The target, a protein-glutamate methylesterase from the Cyanobacteriota/Melainabacteria group: MSYKLIIIGSSLGGLSATKTLLAGLDDNCVIPIVLVQHREQKAESSMDNLLTNMIQRYTRRRIEEAEDKTPLKFNCIYLAPADYHLLIERECIALSADEPVTYARPSIDVAFDSAARTYGSSVICVVLTGASRDGADGAASVEARGGLVIIQDPLTAEKDTLPRSAVSATKHARVMHLDEIGPFVSNIVREGGASNATRATG

The starting design, a 71-residue minibinder: MDPEIQRFLSLAVADLGPGDGEEPTDEQREIMFDFAVTYFEQKGLSPDAARAEAREAVREMVRLIREYIAQ

This is the structural model for those sequences.
Amino acid sequence: MSYKLIIIGSSLGGLSATKTLLAGLDDNCVIPIVLVQHREQKAESSMDNLLTNMIQRYTRRRIEEAEDKTPLKFNCIYLAPADYHLLIERECIALSADEPVTYARPSIDVAFDSAARTYGSSVICVVLTGASRDGADGAASVEARGGLVIIQDPLTAEKDTLPRSAVSATKHARVMHLDEIGPFVSNIVREGGASNATRATG
Amino acid sequence: MDPEIQRFLSLAVADLGPGDGEEPTDEQREIMFDFAVTYFEQKGLSPDAARAEAREAVREMVRLIREYIAQ
């Protein structure tokens, strides 16, 4: 069991939750991370890279805002840009300017579903705090394709609508206290990588 | 408070802060502070000056939110 992608979905309270998650990740957890945080439209050009520069304060991994055809590289975090849907393709990111899904661009459901379809059982999907259910159906898609779904315990979430919806939409997702998610992900990536790394060298 | 940072914090509260009718939590205030520090550092302020400006910006934004809630 070898994981190739971590994809994280959040909205209200999501940056605080992401800060905690990143602080708990082992520096040796090097698989690509895609962060789908609900955002308002980019109205202020003087704010270029402000969000990525702020998140960069929480991690030694290189963080960048995704562009169309951005390659998925080890030890990198990719932030979904405002006003586009982020799609996971084989070894890269695609951006779509198609119509909003209900009330969100980027939509967490769209991103999770594309990750599930492209990477299947190699996906770790993390559902954090959020004020709407966008992400719950995508989490179910990841689970249905054999990926691992981790849901922030609704009791630790600033807004529990998304976590509760994701619990309801999935059957075997792991519900975890926010503080435990980073260490848990680091451990399973290390253990899965160790098993598959011995095969990869052969 | 710089009108540009006030507009910025208003947008950040809409995306990253409390829902309507709620006061910011301590954790939300920390995120607002980190945003403001990052903003002022990008404008060229030293780390100490950026933190000082960020404290004032966040304090004023919280005051405006409380004033809005009280109505």
């Amino acid at each position: 069991m070898s994981y190739k992608l971590i994809i994280i979905g959040s909205s209200l309270g999501g940056l605080s939750a992401t800060k905690t998650l990143l602080a708990g990740l082992d520096d040796n957890c090097v698989i690509p991370i895609v962060l789908v945080q609900h955002r308002e439209q980019k109205a202020e050009s003087s704010m270029d890279n402000l969000l990525t520069n702020m998140i960069q304060r929480y991690t030694r991994r290189r963080i960048e805002e995704a562009e169309d055809k951005t390659p998925l590289k080890f030890n990198c975090i990719y932030l979904a840009p405002a006003d586009y849907h982020l799609l996971i393709e084989r070894e890269c990111i695609a951006l779509s300017a198609d119509e909003p899904v209900t009330y969100a661009r980027p939509s967490i459901d769209v991103a999770f579903d594309s990750a599930a379809r492209t990477y299947g059982s190699s996906v770790i999907c993390v559902v954090l705090t959020g004020a709407s259910r966008d992400g719950a159906d995508g989490a179910a898609s990841v689970e249905a394709r054999g990926g691992l779904v981790i849901i922030q315990d609704p009791l630790t979430a600033e807004k529990d609508t998304l976590p509760r919806s994701a619990v309801s939409a999935t059957k075997h997702a792991r519900v975890m206290h926010l503080d435990e998610i980073g260490p848990f992900v680091s451990n399973i990536v290390r253990e899965g990588g160790a098993s598959n790394a011995t095969r990869a060298t052969g | 408070m710089d009108p540009e940072i006030q507009r910025f914090l208003s947008l950040a509260v809409a995306d990253l802060g409390p829902g309507d009718g709620e006061e910011p939590t301590d954790e939300q205030r920390e995120i607002m502070f980190d945003f403001a520090v990052t903003y002022f550092e990008q404008k060229g302020l030293s780390p100490d000056a950026a933190r000082a400006e960020a404290r004032e910006a966040v304090r004023e934004m919280v005051r405006l939110i409380r004033e809005y809630i009280a109505q």

The site on the target is largely helical. It includes the hydrophobic side chains of L15, M47, L50, L51 and M54, along with polar S16 and N53 and positively charged K19 and R57. Loops contribute R39, E40, Q41, E44, E158 and K159.

All structures here are computer models, and all effects on binding are predicted from them, not measured. The starting design has no reliable placement on the target.

## Variant 1: F8→L

What F8→L does, basically, is leave predicted binding about where it was. With either phenylalanine or the smaller leucine at this position in its first helix, the binder finds no convincing pose, so there are no contacts to compare. The starting sequence remains the working design.

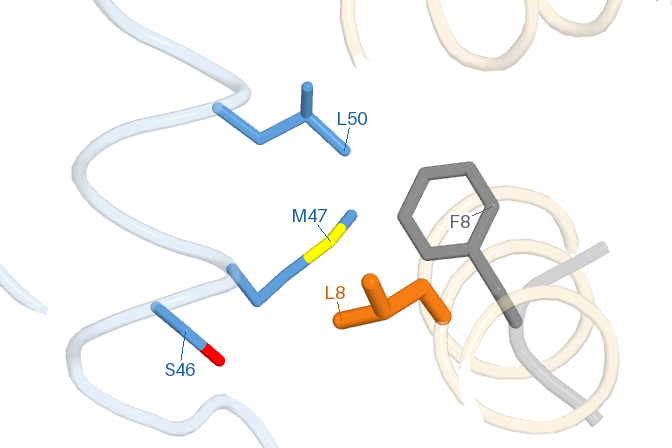
Binder substitution F8→L, with the old side chain in gray, the new one in orange, and target residues S46, M47 and L50 in blue. Dashes in these pictures mark polar contacts in a single prediction; only those that persist from model to model count as bonds in the text.

## Variant 2: A12→L

With A12→L, the binder is predicted to grip the target far better. It now settles into a defined pose, where the new leucine on helix 1 just grazes the target's L15, M47 and L51. That is light contact for so large a gain, but leucine may reach a hydrophobic patch that alanine is too short to use. This becomes the working design.

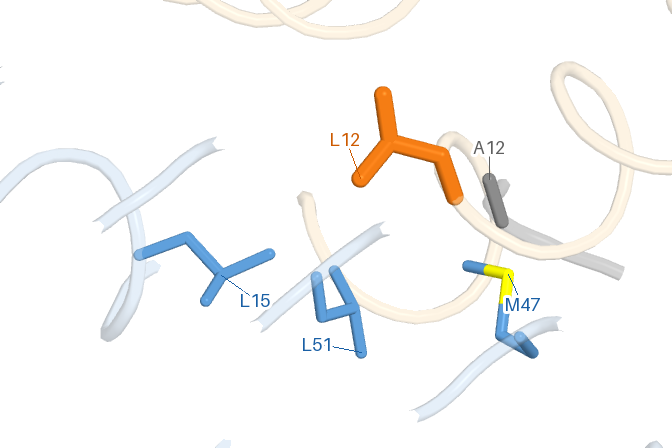
A12→L beside target residues L15, M47 and L51.

## Variant 3: F35→T

The predicted affinity with F35→T trails far behind that of the working design. F35, on helix 2, rests against the target's M47, L50, L51 and M54, and with threonine the binder can no longer be placed reliably. A small, polar side chain probably cannot cover this broad, oily surface. F35 stays.

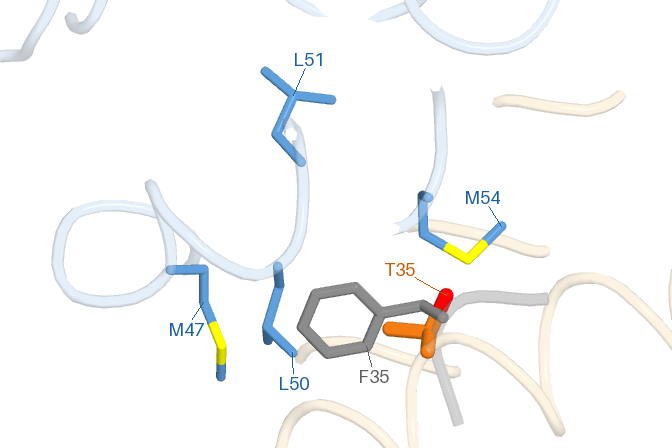
F35→T with target residues M47, L50, L51 and M54.

## Variant 4: D15→A

The modelled interaction of the D15→A variant loses strength against the working design. Both aspartate and alanine at this helix 1 position form a backbone-to-backbone hydrogen bond with the target's G13, so the contacts do not explain the loss. The aspartate is kept.

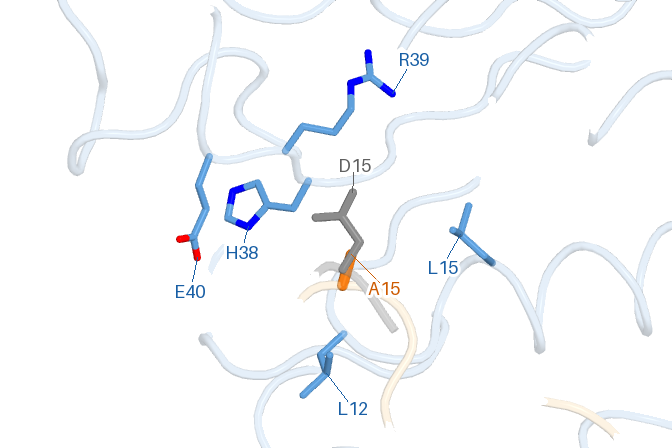
D15→A near target residues L12, L15, H38, R39 and E40.

## Variant 5: F35→L

In the F35→L variant, the computed interaction with the target is greatly weakened. Leucine still meets the target's L50 and M54 but gives up M47 and L51, which suggests that being hydrophobic is not enough without the ring's reach.

Other contacts shift too. The binder's I31 moves from target K19 to L15, its Y39 leaves target L50, and its D15 loses the bond to G13. New contacts from binder L16 to G13 and binder E27 to S16 apparently do not compensate, and the substitution is dropped.

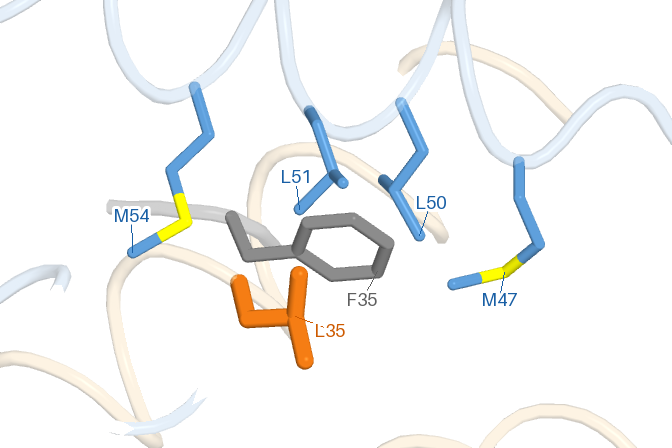
F35→L against target residues M47, L50, L51 and M54.

## Variant 6: I31→L and Y39→H

Consider I31→L with Y39→H, which together make predicted binding far worse. On helix 2, I31 lies against the target's S16, K19 and M54, while Y39 leans on L50. The variant has no dependable pose. Either the altered branching at 31 or the smaller, more polar ring at 39 could disturb the fit, but their effects cannot be separated. Neither is kept.

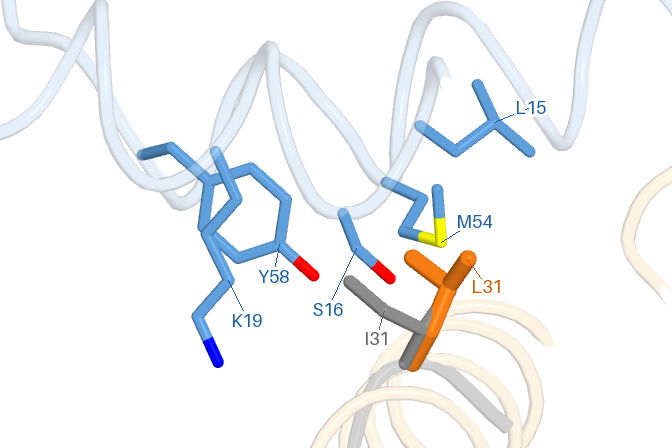
I31→L laid onto the earlier design's pose, with target residues L15, S16, K19, M54 and Y58.

## Variant 7: F8→L with L12 in place

What F8→L does in this background is boost predicted binding. F8 contacts the target's E44, S46, M47 and L50, whereas leucine keeps only M47, and the binder's D15 loses its bond to G13. Helix 2, however, gains packing: I31 against target L15, D34 against M54 and T38 against L50.

The smaller side chain may let helix 2 sit closer. The same substitution made no clear difference in the starting design, perhaps because there was no settled interface to refine. L8 joins L12 in the working design.

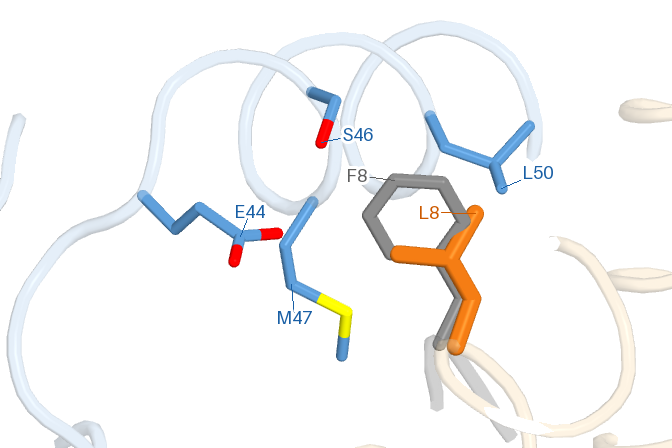
F8→L beside target residues E44, S46, M47 and L50.

## Variant 8: E41→Q

With E41→Q, the binder is expected to hold the target less well. E41, on helix 2, forms a salt bridge with the target's R57, which glutamine only brushes. The two side chains are nearly the same size, so the missing negative charge is the likely cause. E41 is retained.

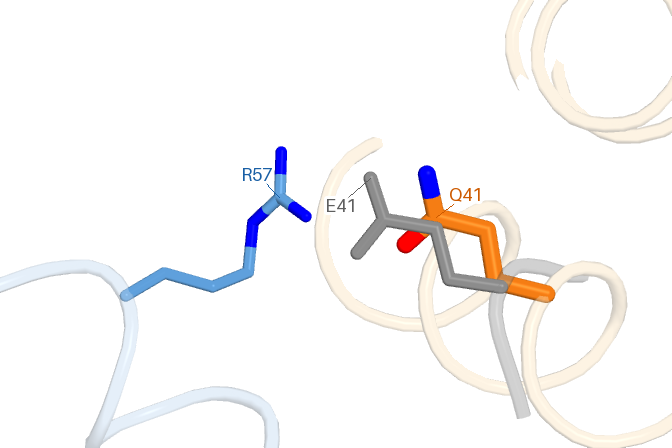
E41→Q next to target residue R57.

## Variant 9: G17→E

The computed affinity with G17→E falls short of the working design's. This loop glycine lightly touches the target's L12 and E158. Glutamate makes a backbone hydrogen bond to target K159, but the binder's L8 loses M47, its D34 loses a salt bridge with K19, and its E27 ends up near the like-charged E158. Glycine's flexibility may help the loop accommodate both helices, and G17 stays.

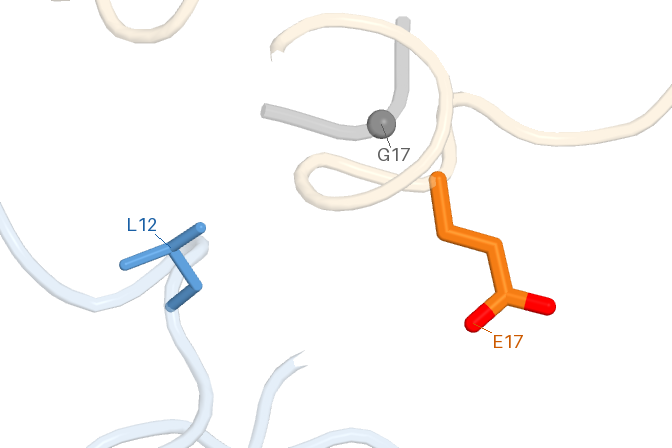
G17→E near target residue L12.

## Variant 10: R7→Q and D15→S

The variant carrying R7→Q and D15→S loses predicted binding strength against the working design. R7, on helix 1, forms a salt bridge with the target's E44, while glutamine finds no lasting partner. D15 by now hydrogen-bonds to the backbone of target E40, and serine instead makes a backbone-to-backbone bond with G13.

The binder's T38 also leaves M54, and its E22 approaches the target's negative E158. Either substitution could be responsible, and neither is carried forward.

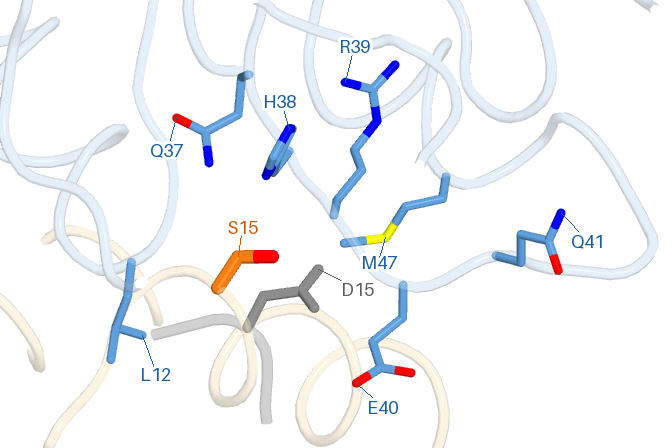
D15→S among target residues including Q37, R39, E40 and Q41.

## Variant 11: L11→Q

In the L11→Q variant, the modelled interaction is essentially preserved. L11, on helix 1, sits against the target's Q41 and M47. Glutamine keeps M47, lies along E44 and hydrogen-bonds to that residue's backbone.

Elsewhere, binder L8 gains L50 and D15 gains R39, while T38 loses L50 and M54 and E22 nears the like-charged E158. The gains and losses seem to cancel, and the working design keeps L11.

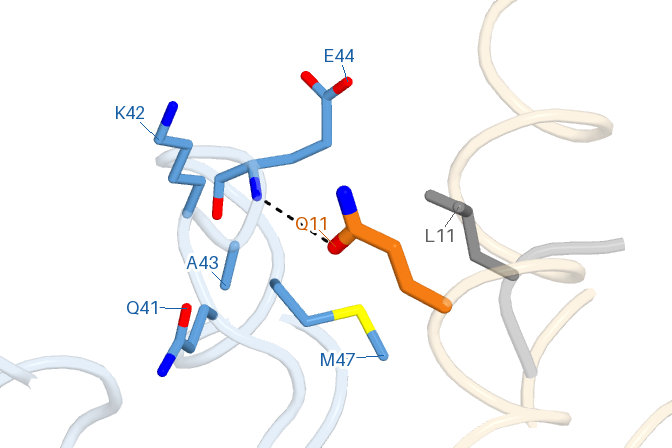
L11→Q with target residues Q41, K42, A43, E44 and M47.

## Variant 12: E30→I and E41→R

Consider E30→I with E41→R, a pairing predicted to worsen binding sharply. These helix 2 glutamates form salt bridges, E30 with the target's K19 and E41 with R57, and the variant has no trustworthy pose. Isoleucine cannot pair with a lysine, and arginine would be expected to repel R57, though how much each matters is unknown. Both glutamates stay.

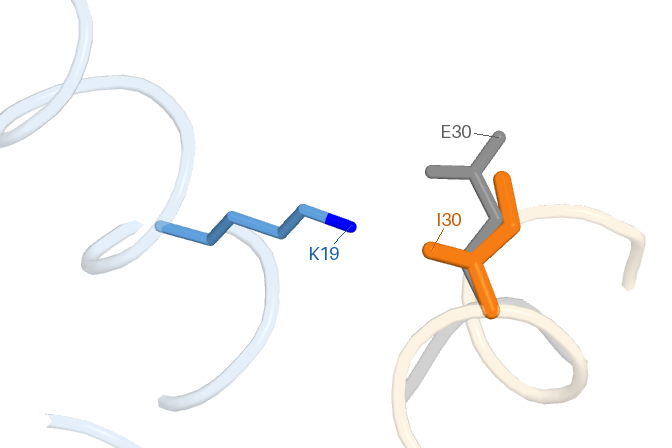
E30→I laid onto the earlier design's pose, beside target residue K19.

## Variant 13: T38→V

The predicted affinity with T38→V roughly equals that of the working design. T38, on helix 2, touches the target's L50, N53 and M54, and the similarly shaped valine keeps N53 and M54.

Binder Q42 gains a hydrogen bond to target N49, but L8 loses M47, I31 loses L15, D34 loses M54, and E22 draws near the negative E158. Threonine's hydroxyl appears dispensable, yet valine offers no clear advantage, so T38 remains.

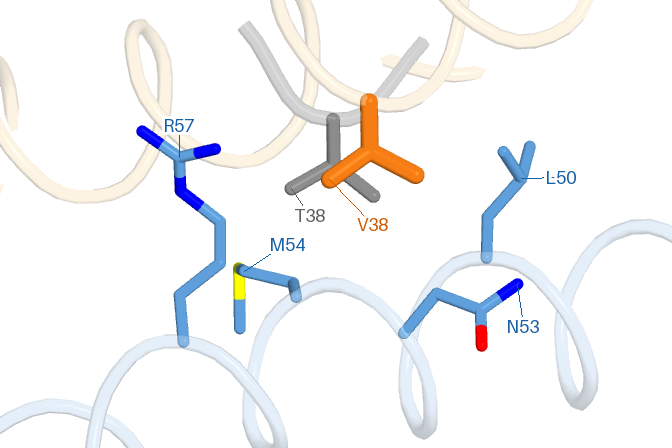
T38→V facing target residues L50, N53, M54 and R57.

## Variant 14: F35→V

The computed interaction of the F35→V variant is far weaker than the working design's. Without the ring spanning the target's M47, L50, L51 and M54, the binder has no well-defined pose. Valine is nonpolar yet fares much as threonine did, which points to size and shape as the problem. F35 is kept.

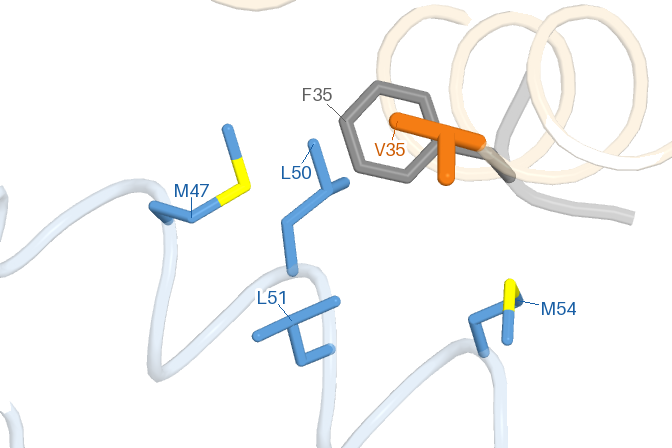
F35→V beside target residues M47, L50, L51 and M54.

## Variant 15: F35→M

In the F35→M variant, predicted binding is weakened. Methionine holds on to the target's M47, L50 and M54 but misses L51. The binder's L8 gains L50, while its L12 loses M47. The setback is milder than with threonine, leucine or valine, plausibly because a long, flexible side chain covers more of the ring's footprint. The working design is unchanged.

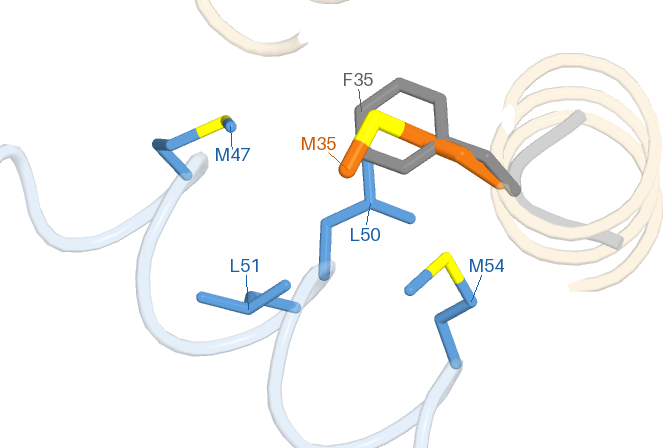
F35→M with target residues M47, L50, L51 and M54.

## Variant 16: L12→F and E27→N

Consider L12→F with E27→N, which together improve predicted binding. The binder's L12 rests on target M47, and phenylalanine extends that contact to L15. On helix 2, E27 only skims the target's S16, whereas asparagine sits against it and hydrogen-bonds to E158.

Helix 1 also gains packing from L8 to target S46 and from D15 to R39, plus a backbone hydrogen bond from A14 to Q41. Fuller hydrophobic coverage and a neutral partner for E158 could both help, but neither is tested alone. Both substitutions are carried forward.

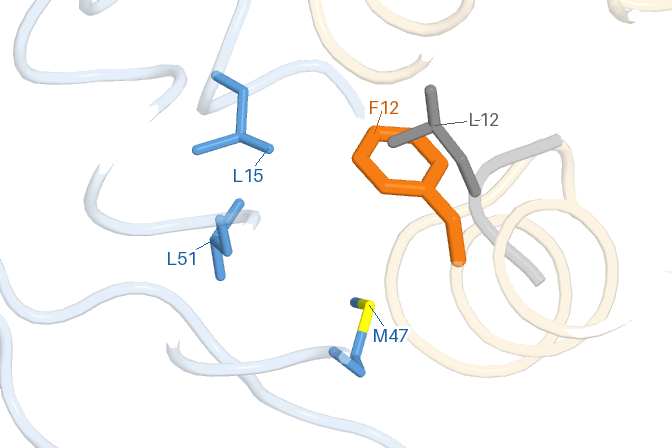
L12→F against target residues L15, M47 and L51.

## The resulting design

The best design overall: MDPEIQRLLSLFVADLGPGDGEEPTDNQREIMFDFAVTYFEQKGLSPDAARAEAREAVREMVRLIREYIAQ

It carries F8→L, A12→F (by way of leucine) and E27→N, and is predicted to bind far better than the start, with a well-defined interface.

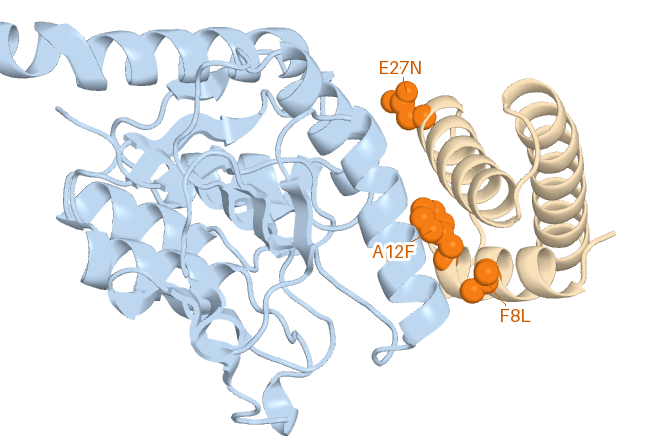
The whole final complex, with the target in pale blue, the binder in pale orange, and side chains that differ from the start as orange spheres.

## What this target wants

The predictions favor a binder whose two helices cover the target's hydrophobic L15, M47, L50, L51 and M54. The clearest preferences are phenylalanine at binder position 35, where every replacement does worse, and a large hydrophobic side chain at 12. Binder L16, I31 and Y39 add to this packing. Once the binder has a pose, leucine is favored over phenylalanine at 8, while 11 tolerates glutamine and 38 tolerates valine.

Around that core, the models favor complementary charges. The best evidence is for binder E41 opposite target R57. The final model also pairs binder E30 and D34 with K19, R7 with E44, D15 with R39, and E22 with K159, and places a neutral hydrogen-bonding residue, N27, beside target E158.

The predictions argue against shrinking binder F35, replacing D15 with alanine, putting glutamate in place of the loop's G17, or removing the negative charge that faces the target's R57.